# Fitting an antibody to a charged site on a DUF5050 protein

The target, a DUF5050 domain-containing protein from Butyrivibrio crossotus, poses a problem of mixed charge. Acidic loop residues lie beside lysines and hydrophobic strand residues, so a side chain that attracts one neighbor may repel the next.

Target sequence: MGVTAINVERIWLVKDKILYSKADEEKLYIMSIDGNNKELLMDNVEPVQVNSDDTYICILDSKRKVYVIEENGFKYIGEYDIEDNENLMGPDKGNLYFTTFNENGIDVRKISIT

Starting antibody Fv: VH: QVQLQESGAEVMKPGASVKISCKATGYIFTDYSMEWVKQRPGHGLEWIGEIILIIILGYYNEKFKGKATFTADTSSNTAYMQLSSLTSEDSAVYYCARLTDESAYWGQGTTLTVSS VL: DIELTQSPATLSVTPGDSVSLSCRASQSVKSYLHWYQQKSHESPRLLIKYASELQSGIPSRFSGSGSGTDFTLSINSVETEDFGMYFCQQNYDAKITFGGGTKLEIK

Predicted complex (target, then binder):
Amino acid sequence: MGVTAINVERIWLVKDKILYSKADEEKLYIMSIDGNNKELLMDNVEPVQVNSDDTYICILDSKRKVYVIEENGFKYIGEYDIEDNENLMGPDKGNLYFTTFNENGIDVRKISIT
Amino acid sequence: QVQLQESGAEVMKPGASVKISCKATGYIFTDYSMEWVKQRPGHGLEWIGEIILIIILGYYNEKFKGKATFTADTSSNTAYMQLSSLTSEDSAVYYCARLTDESAYWGQGTTLTVSS
Amino acid sequence: DIELTQSPATLSVTPGDSVSLSCRASQSVKSYLHWYQQKSHESPRLLIKYASELQSGIPSRFSGSGSGTDFTLSINSVETEDFGMYFCQQNYDAKITFGGGTKLEIK
């Protein structure tokens, strides 16, 4: 299967915060659940998936980049390329996992965030 | 094809409240925010705030907190702004607008006159 | 809040002149700076988006330049239909702000 369908969402809940993107903008905002304290979290991103754990927020954009932010202080950590046929899994215990479905099962590519 | 149609001009007395509507057509209403902008001669354009339509949540310029309240009816693709406790300083043209990095669409403006 | 300061407040010119309008941000807005024209009794009209991208349908005599804090709208050979108000707007920040405007008027 050579085509990955990316489902575009605009709202993600990360702990007690809302992450939000607006159509026709390459930005991701963060705000309190009540809408207060809205801030620009990241620009130059078209977010299509947001995964998080206790330490990291990982943002997949439509251009097949994965951005990693440390939750404490929202510090930018880095970015990683994901192949067209890979799916983003994790973060988990300081790692990202990129998975591929094929005829023989699931291949996993592990990336250390730290 | 994106079109924002505002309600008609209003003449109000001090102390009253008014509700201005903005009906949106030509796009998916909840994919965007709706901005509200005040324009008076000599004061330029002032951003009042926005309603984030996917969660129907207002985010306000501090200057207009307590003055303006945003609501919406997603079944009719209509955004509303209520202005309370009107004074002569509220006399202005009010715009709804859809403003993004790629485009801008403005309503035709609603003139509010508050006369004592 | 990011303050946008436009200068000059008024610019008096003769048709055919070339002009430049300034917009300065109190802190960097990167390229998230947009220019509008507003004629009397009309809604604003987008001219330039993202600092320098000409909006579809806008004459090529309009151009924009700059990034960060200093931005310029240029009109090469002003035409009579160009007189009116011009303002900049930023949306880098979570709050949208507008410049105070420059009035382009006939000398």

All structures and outcomes here are computed, and no binding was measured. Numbering is sequential along each chain. Binder residues carry VH or VL; all others belong to the target.

## Round 1

VH Leu99, whose backbone hydrogen-bonds to Lys22, becomes Phe. So does VL Tyr32, which rests against Lys27 and bonds to Asp43. The pair is predicted to be very damaging. The Lys22 bond survives, but VL Phe32 lacks a hydroxyl and loses Asp43, a plausible part of the cost.

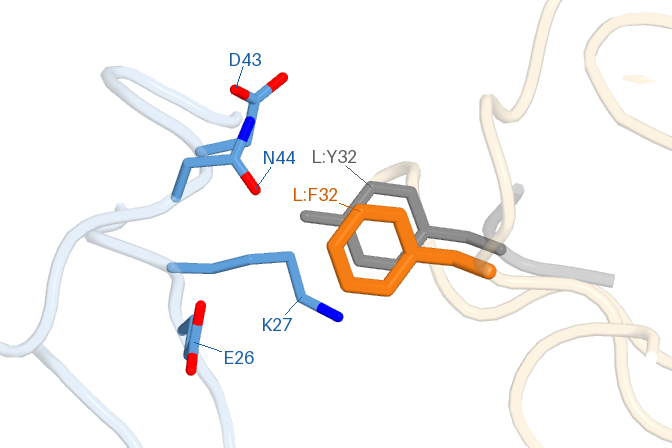
VL Tyr32 to Phe near Lys27 and Asp43, with the old side chain gray, the new orange and target residues blue. Dashes in these pictures mark polar contacts in a single prediction; a bond that most other predictions lack is treated as absent in the text.

## Round 2

The substitutions are VH Thr100 to Arg and VH Asp101 to Ser. The threonine touches Asp24; the aspartate pairs with Lys27 but lies near the like-charged Glu25. The predicted loss is large. The variant cannot be placed reliably, so contacts offer no explanation.

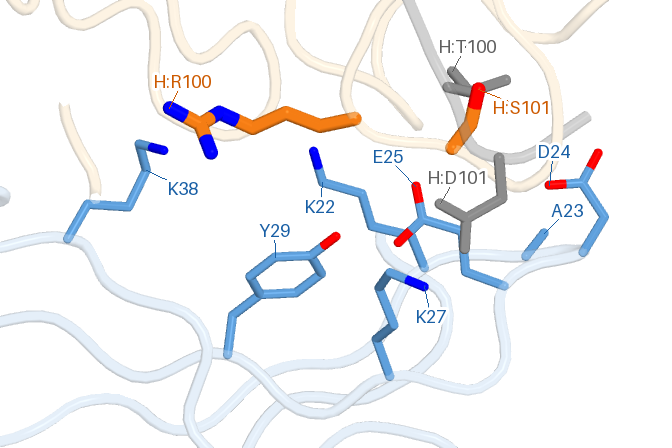
VH Thr100 to Arg and VH Asp101 to Ser, with Asp24, Glu25 and Lys27.

## Round 3

VH Asp101 to Tyr accompanies VL Asn91 to Arg, both replacing residues that contact Glu25 and Lys27. The variant comes out far behind in the prediction. Tyrosine reduces the Lys27 salt bridge to a hydrogen bond. Arginine pairs with Glu25 but approaches Lys22, where repulsion may offset the attraction.

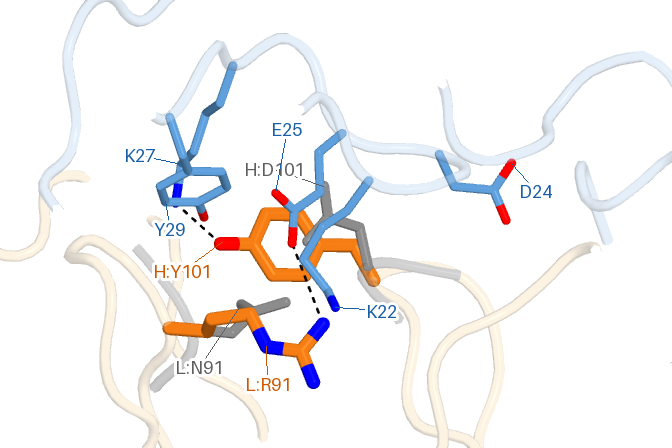
VH Asp101 to Tyr and VL Asn91 to Arg near Lys22, Glu25 and Lys27, with the old binder overlaid on the new pose.

## Round 4

VH Asp31, which pairs with Arg10 and bonds to the Ala23 backbone, becomes Glu. VH Glu102, lying against Asp24, becomes Gly. The result is a predicted loss. Both replacements only graze the target, and VH Arg98 loses its salt bridge to Asp24, suggesting a looser hold on that loop.

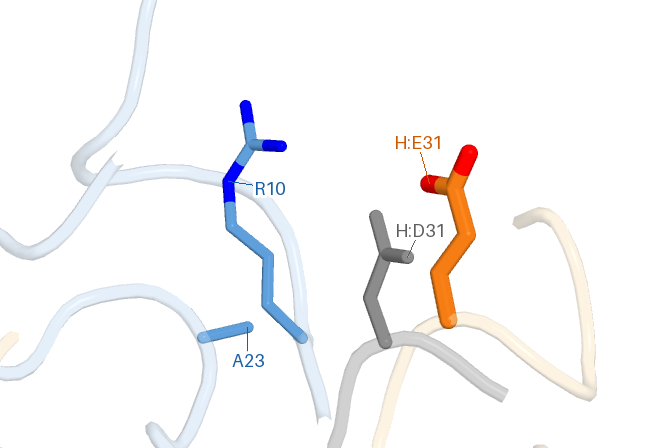
VH Asp31 to Glu, with Arg10 and Ala23.

## Round 5

This round combines VH Leu57 to Ile, VH Asp101 to Ser and VL Asp93 to Gly. The leucine touches Asp34 and Gly35, the VH aspartate sits by Glu25 and Lys27, and the VL aspartate skims Tyr29. The combination is predicted to be advantageous and becomes the best design so far, carrying all three forward.

The glycine backbone bonds to Tyr29, while isoleucine and serine make only light contact. VH Asp31 trades Arg10 and Ala23 for Val8 and Glu9. The new bond and reduced repulsion near Glu25 may help, though no substitution is tested alone.

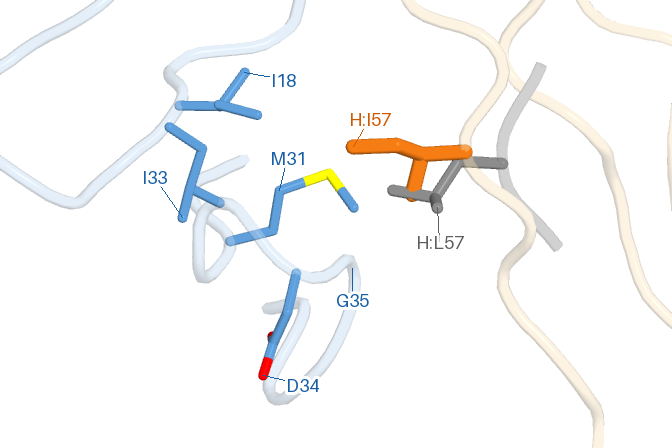
VH Leu57 to Ile, with Met31, Asp34 and Gly35.

## Round 6

VL Tyr92, which contacts Leu40 and bonds to Lys27 and Asp43, becomes Leu. VL Ala94, against Lys38, and VL Lys95, without a steady partner, both become Gln. A large predicted loss follows. Leucine retains only Leu40, so the tyrosine's reach and hydroxyl may be missed.

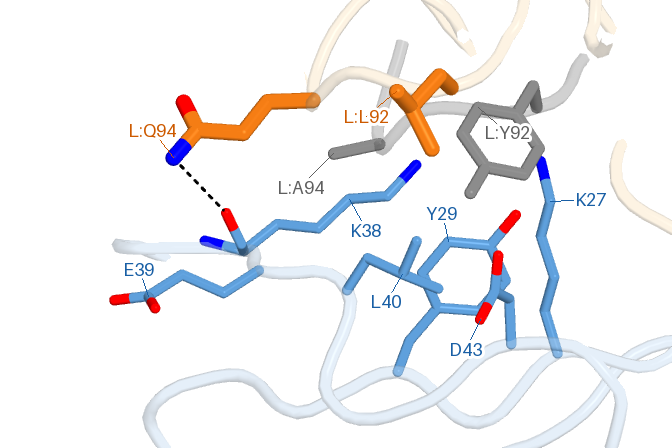
VL Tyr92 to Leu and VL Ala94 to Gln, with Lys38, Leu40 and Asp43.

## Round 7

VL Tyr92, spanning Leu40 and Asp43, now becomes Arg, and VH Ile52, nestled against Tyr20 and Met31, becomes Thr. Together they are predicted to be severely damaging. Arginine pairs with Asp43 but leaves Leu40, and threonine scarcely reaches Tyr20. A salt bridge apparently cannot repay the lost hydrophobic contact.

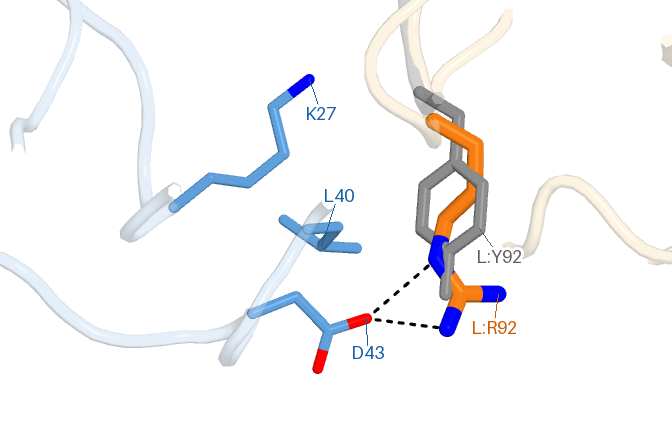
VL Tyr92 to Arg, with Lys27, Leu40 and Asp43.

## Round 8

VH Gly58, grazing Gly35, becomes Ala, while VL Ala94, backbone-bonded to Lys38, becomes Gln. In the prediction this falls far behind. Glutamine touches Lys38 and Glu39 but loses that bond. Either this or the loss of glycine's flexibility could be responsible.

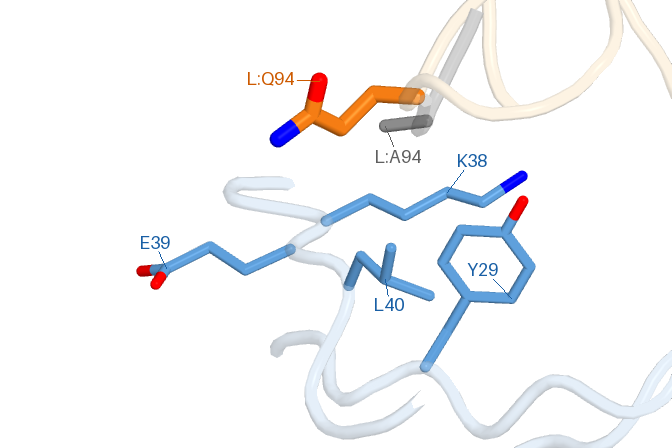
VL Ala94 to Gln, with Lys38 and Glu39.

## Round 9

The substitutions are VH Thr30 to Gly, VH Asp31 to Leu and VH Leu99 to Trp. Threonine brushes Glu9, aspartate contacts Val8 and the Glu9 backbone, and leucine skims Lys22 and Glu25. The set is predicted to be damaging. The backbone bond to Glu9 persists, but glycine and tryptophan find no steady partner, so the added bulk seems to buy nothing.

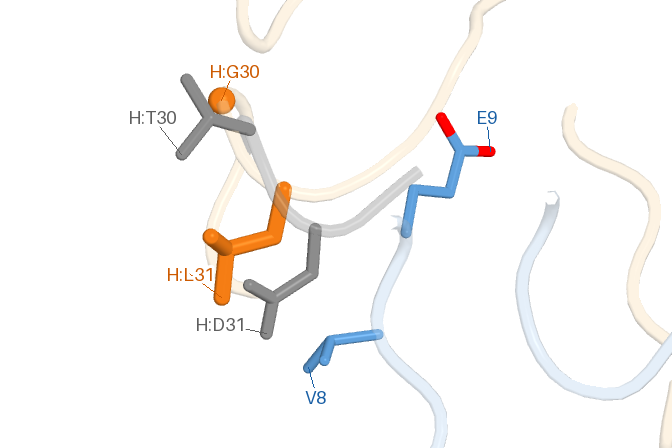
VH Asp31 to Leu and VH Thr30 to Gly, with Val8 and Glu9.

## Round 10

VH Leu53, just reaching Glu9, becomes Ala, and VH Tyr59, against Lys38, becomes Pro. The pair is predicted to be tolerated, with no clear change, and is not kept. Proline touches both Lys38 and Met31, perhaps standing in for the aromatic ring.

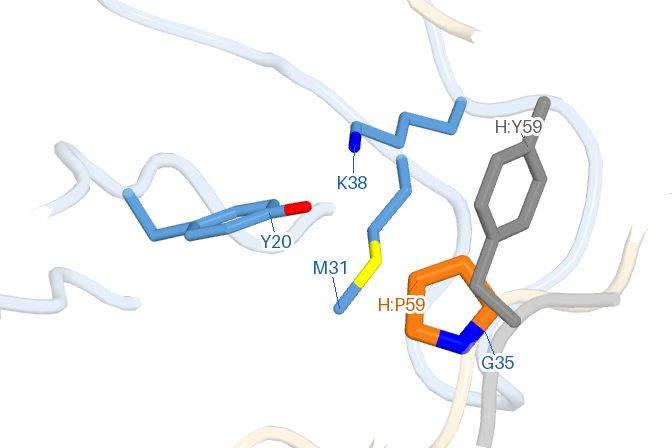
VH Tyr59 to Pro, with Met31 and Lys38.

## Round 11

VH Glu50 to Leu joins VH Ile52 to Tyr and VL Tyr50 to Asp. The glutamate bridges Lys22 and Lys38, the isoleucine touches Tyr20 and Met31, and the original tyrosine grazes Asp24 and Glu25. The predicted loss is large, and no dependable binding arrangement emerges. Removing the lysines' partner and adding an acid near acids are possible causes.

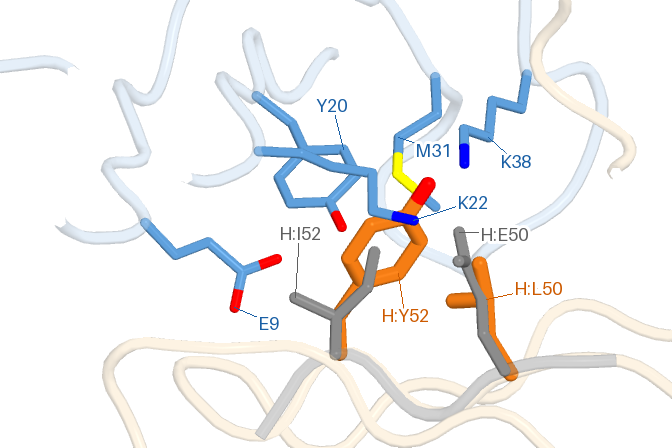
VH Ile52 to Tyr and VH Glu50 to Leu, overlaid on the earlier pose, with Tyr20, Lys22, Met31 and Lys38.

## Round 12

VL Asn91, bonded to Glu25 and Lys27, becomes Asp, and the unpartnered VL Lys95 becomes Pro. This comes out far behind in the prediction, with its placement uncertain. Aspartate might repel Glu25, or proline might distort the binder's loop.

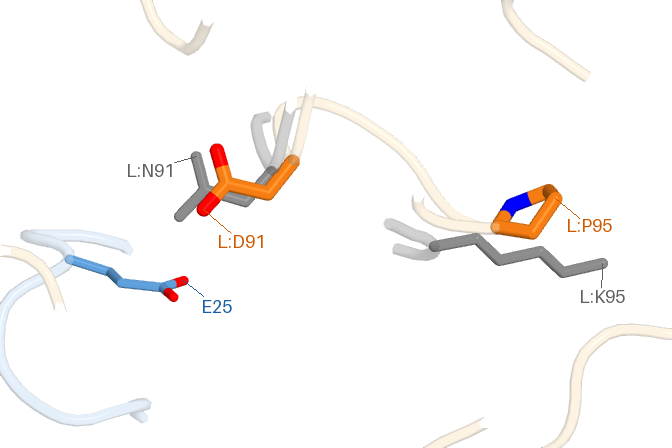
VL Asn91 to Asp and VL Lys95 to Pro, overlaid on the earlier pose, with Glu25.

## Round 13

VH Thr100, against Ala23 and Asp24, becomes Asp, and VL Ala94, against Lys38, becomes Ser. The prediction is a heavy loss. Serine keeps its Lys38 contacts and adds a hydrogen bond, whereas aspartate disengages, probably repelled by the acidic loop.

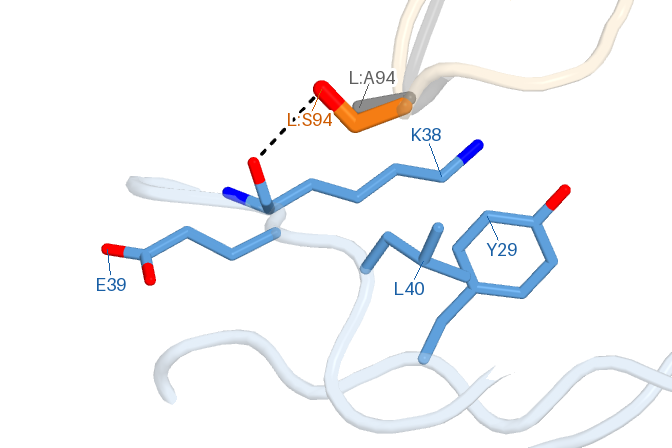
VL Ala94 to Ser, with Lys38 and Glu39.

## Round 14

VH Thr100, on Ala23 and Asp24, now becomes Asn, while VL Tyr50, skimming Asp24 and Glu25, becomes Arg. This brings a predicted gain, and both enter the best design so far. Asparagine bonds to the Ala23 backbone and touches Glu25, suggesting that a neutral amide suits this loop. Arginine only brushes Asp24 but may attract it electrostatically; the two contributions cannot be separated.

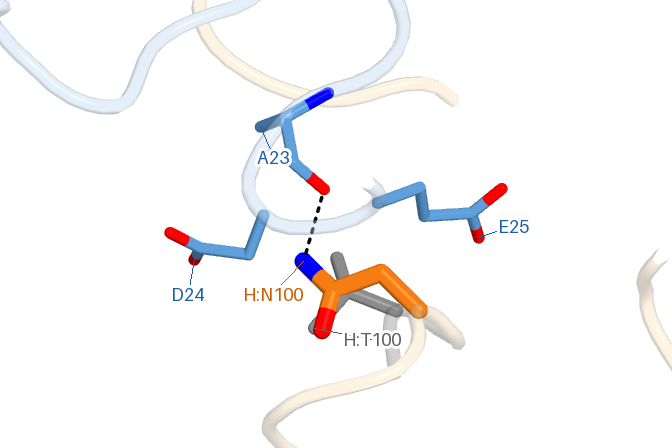
VH Thr100 to Asn, with Ala23, Asp24 and Glu25.

## Round 15

VH Ile54, grazing Glu9 and Ile11, becomes Gly; VH Ser101, against Glu25, becomes Pro; and VL Ala94, on Lys38, becomes Tyr. The trio is predicted to be very damaging. Proline adds contact with Asp24 and tyrosine with Glu39, but VH Asn100 loses Ala23 and Glu25. Proline may have reshaped its loop.

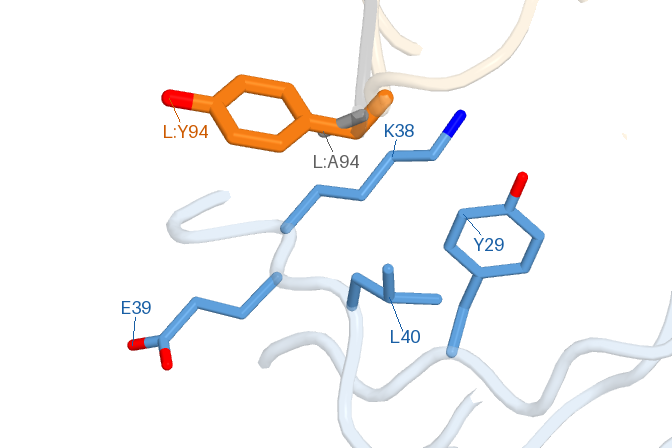
VL Ala94 to Tyr, with Lys38 and Glu39.

## Round 16

VH Tyr32, on Ala23, becomes His. VL Tyr32, bonded to the backbones of Glu25 and Glu26, becomes Phe, and VL Asn91, bonded to Glu25, becomes Asp. The variant comes out behind in the prediction. Histidine makes only faint contact, phenylalanine loses both bonds, and aspartate puts negative charge beside Glu25. Each may contribute.

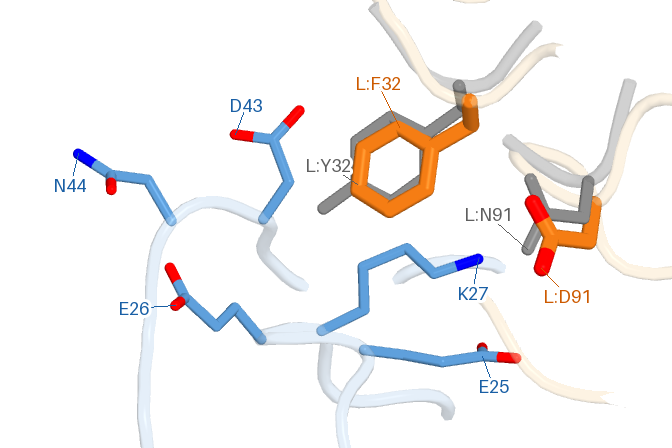
VL Tyr32 to Phe and VL Asn91 to Asp, with Glu25, Glu26 and Lys27.

## What the target asks of a binder

The best design overall comes from round 14 and is far ahead of the start in the prediction, with a confidently modelled interface. It carries VH Leu57 to Ile, VH Thr100 to Asn, VH Asp101 to Ser, VL Tyr50 to Arg and VL Asp93 to Gly.

Final design: VH: QVQLQESGAEVMKPGASVKISCKATGYIFTDYSMEWVKQRPGHGLEWIGEIILIIIIGYYNEKFKGKATFTADTSSNTAYMQLSSLTSEDSAVYYCARLNSESAYWGQGTTLTVSS VL: DIELTQSPATLSVTPGDSVSLSCRASQSVKSYLHWYQQKSHESPRLLIKRASELQSGIPSRFSGSGSGTDFTLSINSVETEDFGMYFCQQNYGAKITFGGGTKLEIK

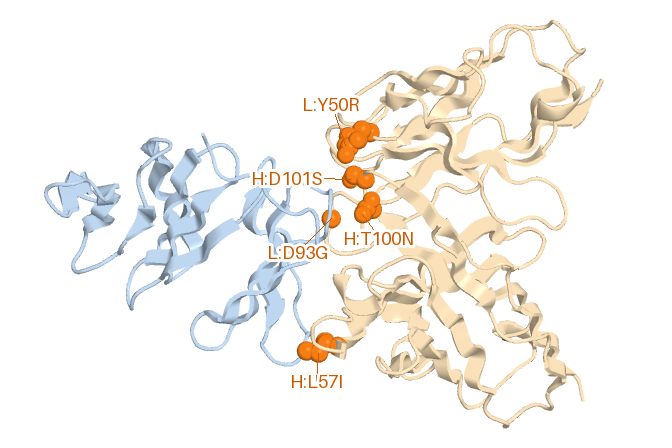
The final complex, with the target pale blue, the binder pale orange and substituted side chains as orange spheres.

Because substitutions come in groups, preferences at single positions are inferences. The predictions favor neutral hydrogen-bonding side chains around Asp24 and Glu25: VH Asn100, VH Ser101, VL Tyr32 and VL Asn91. They favor charge where it has an opposite partner, with VH Glu35 and VH Glu50 facing Lys22, the latter also Lys38, and VL Lys30 facing Asp43. They also favor hydrophobic VH Ile52 on Tyr20 and Met31, aromatic VL Tyr92 across Leu40 and Asp43, and small VL Gly93 and VL Ala94, whose backbones bond to Tyr29 and Lys38.

The predictions argue against adding acids beside the acidic loop, removing the hydroxyl of VL Tyr32 or VL Tyr92, and enlarging VL Ala94.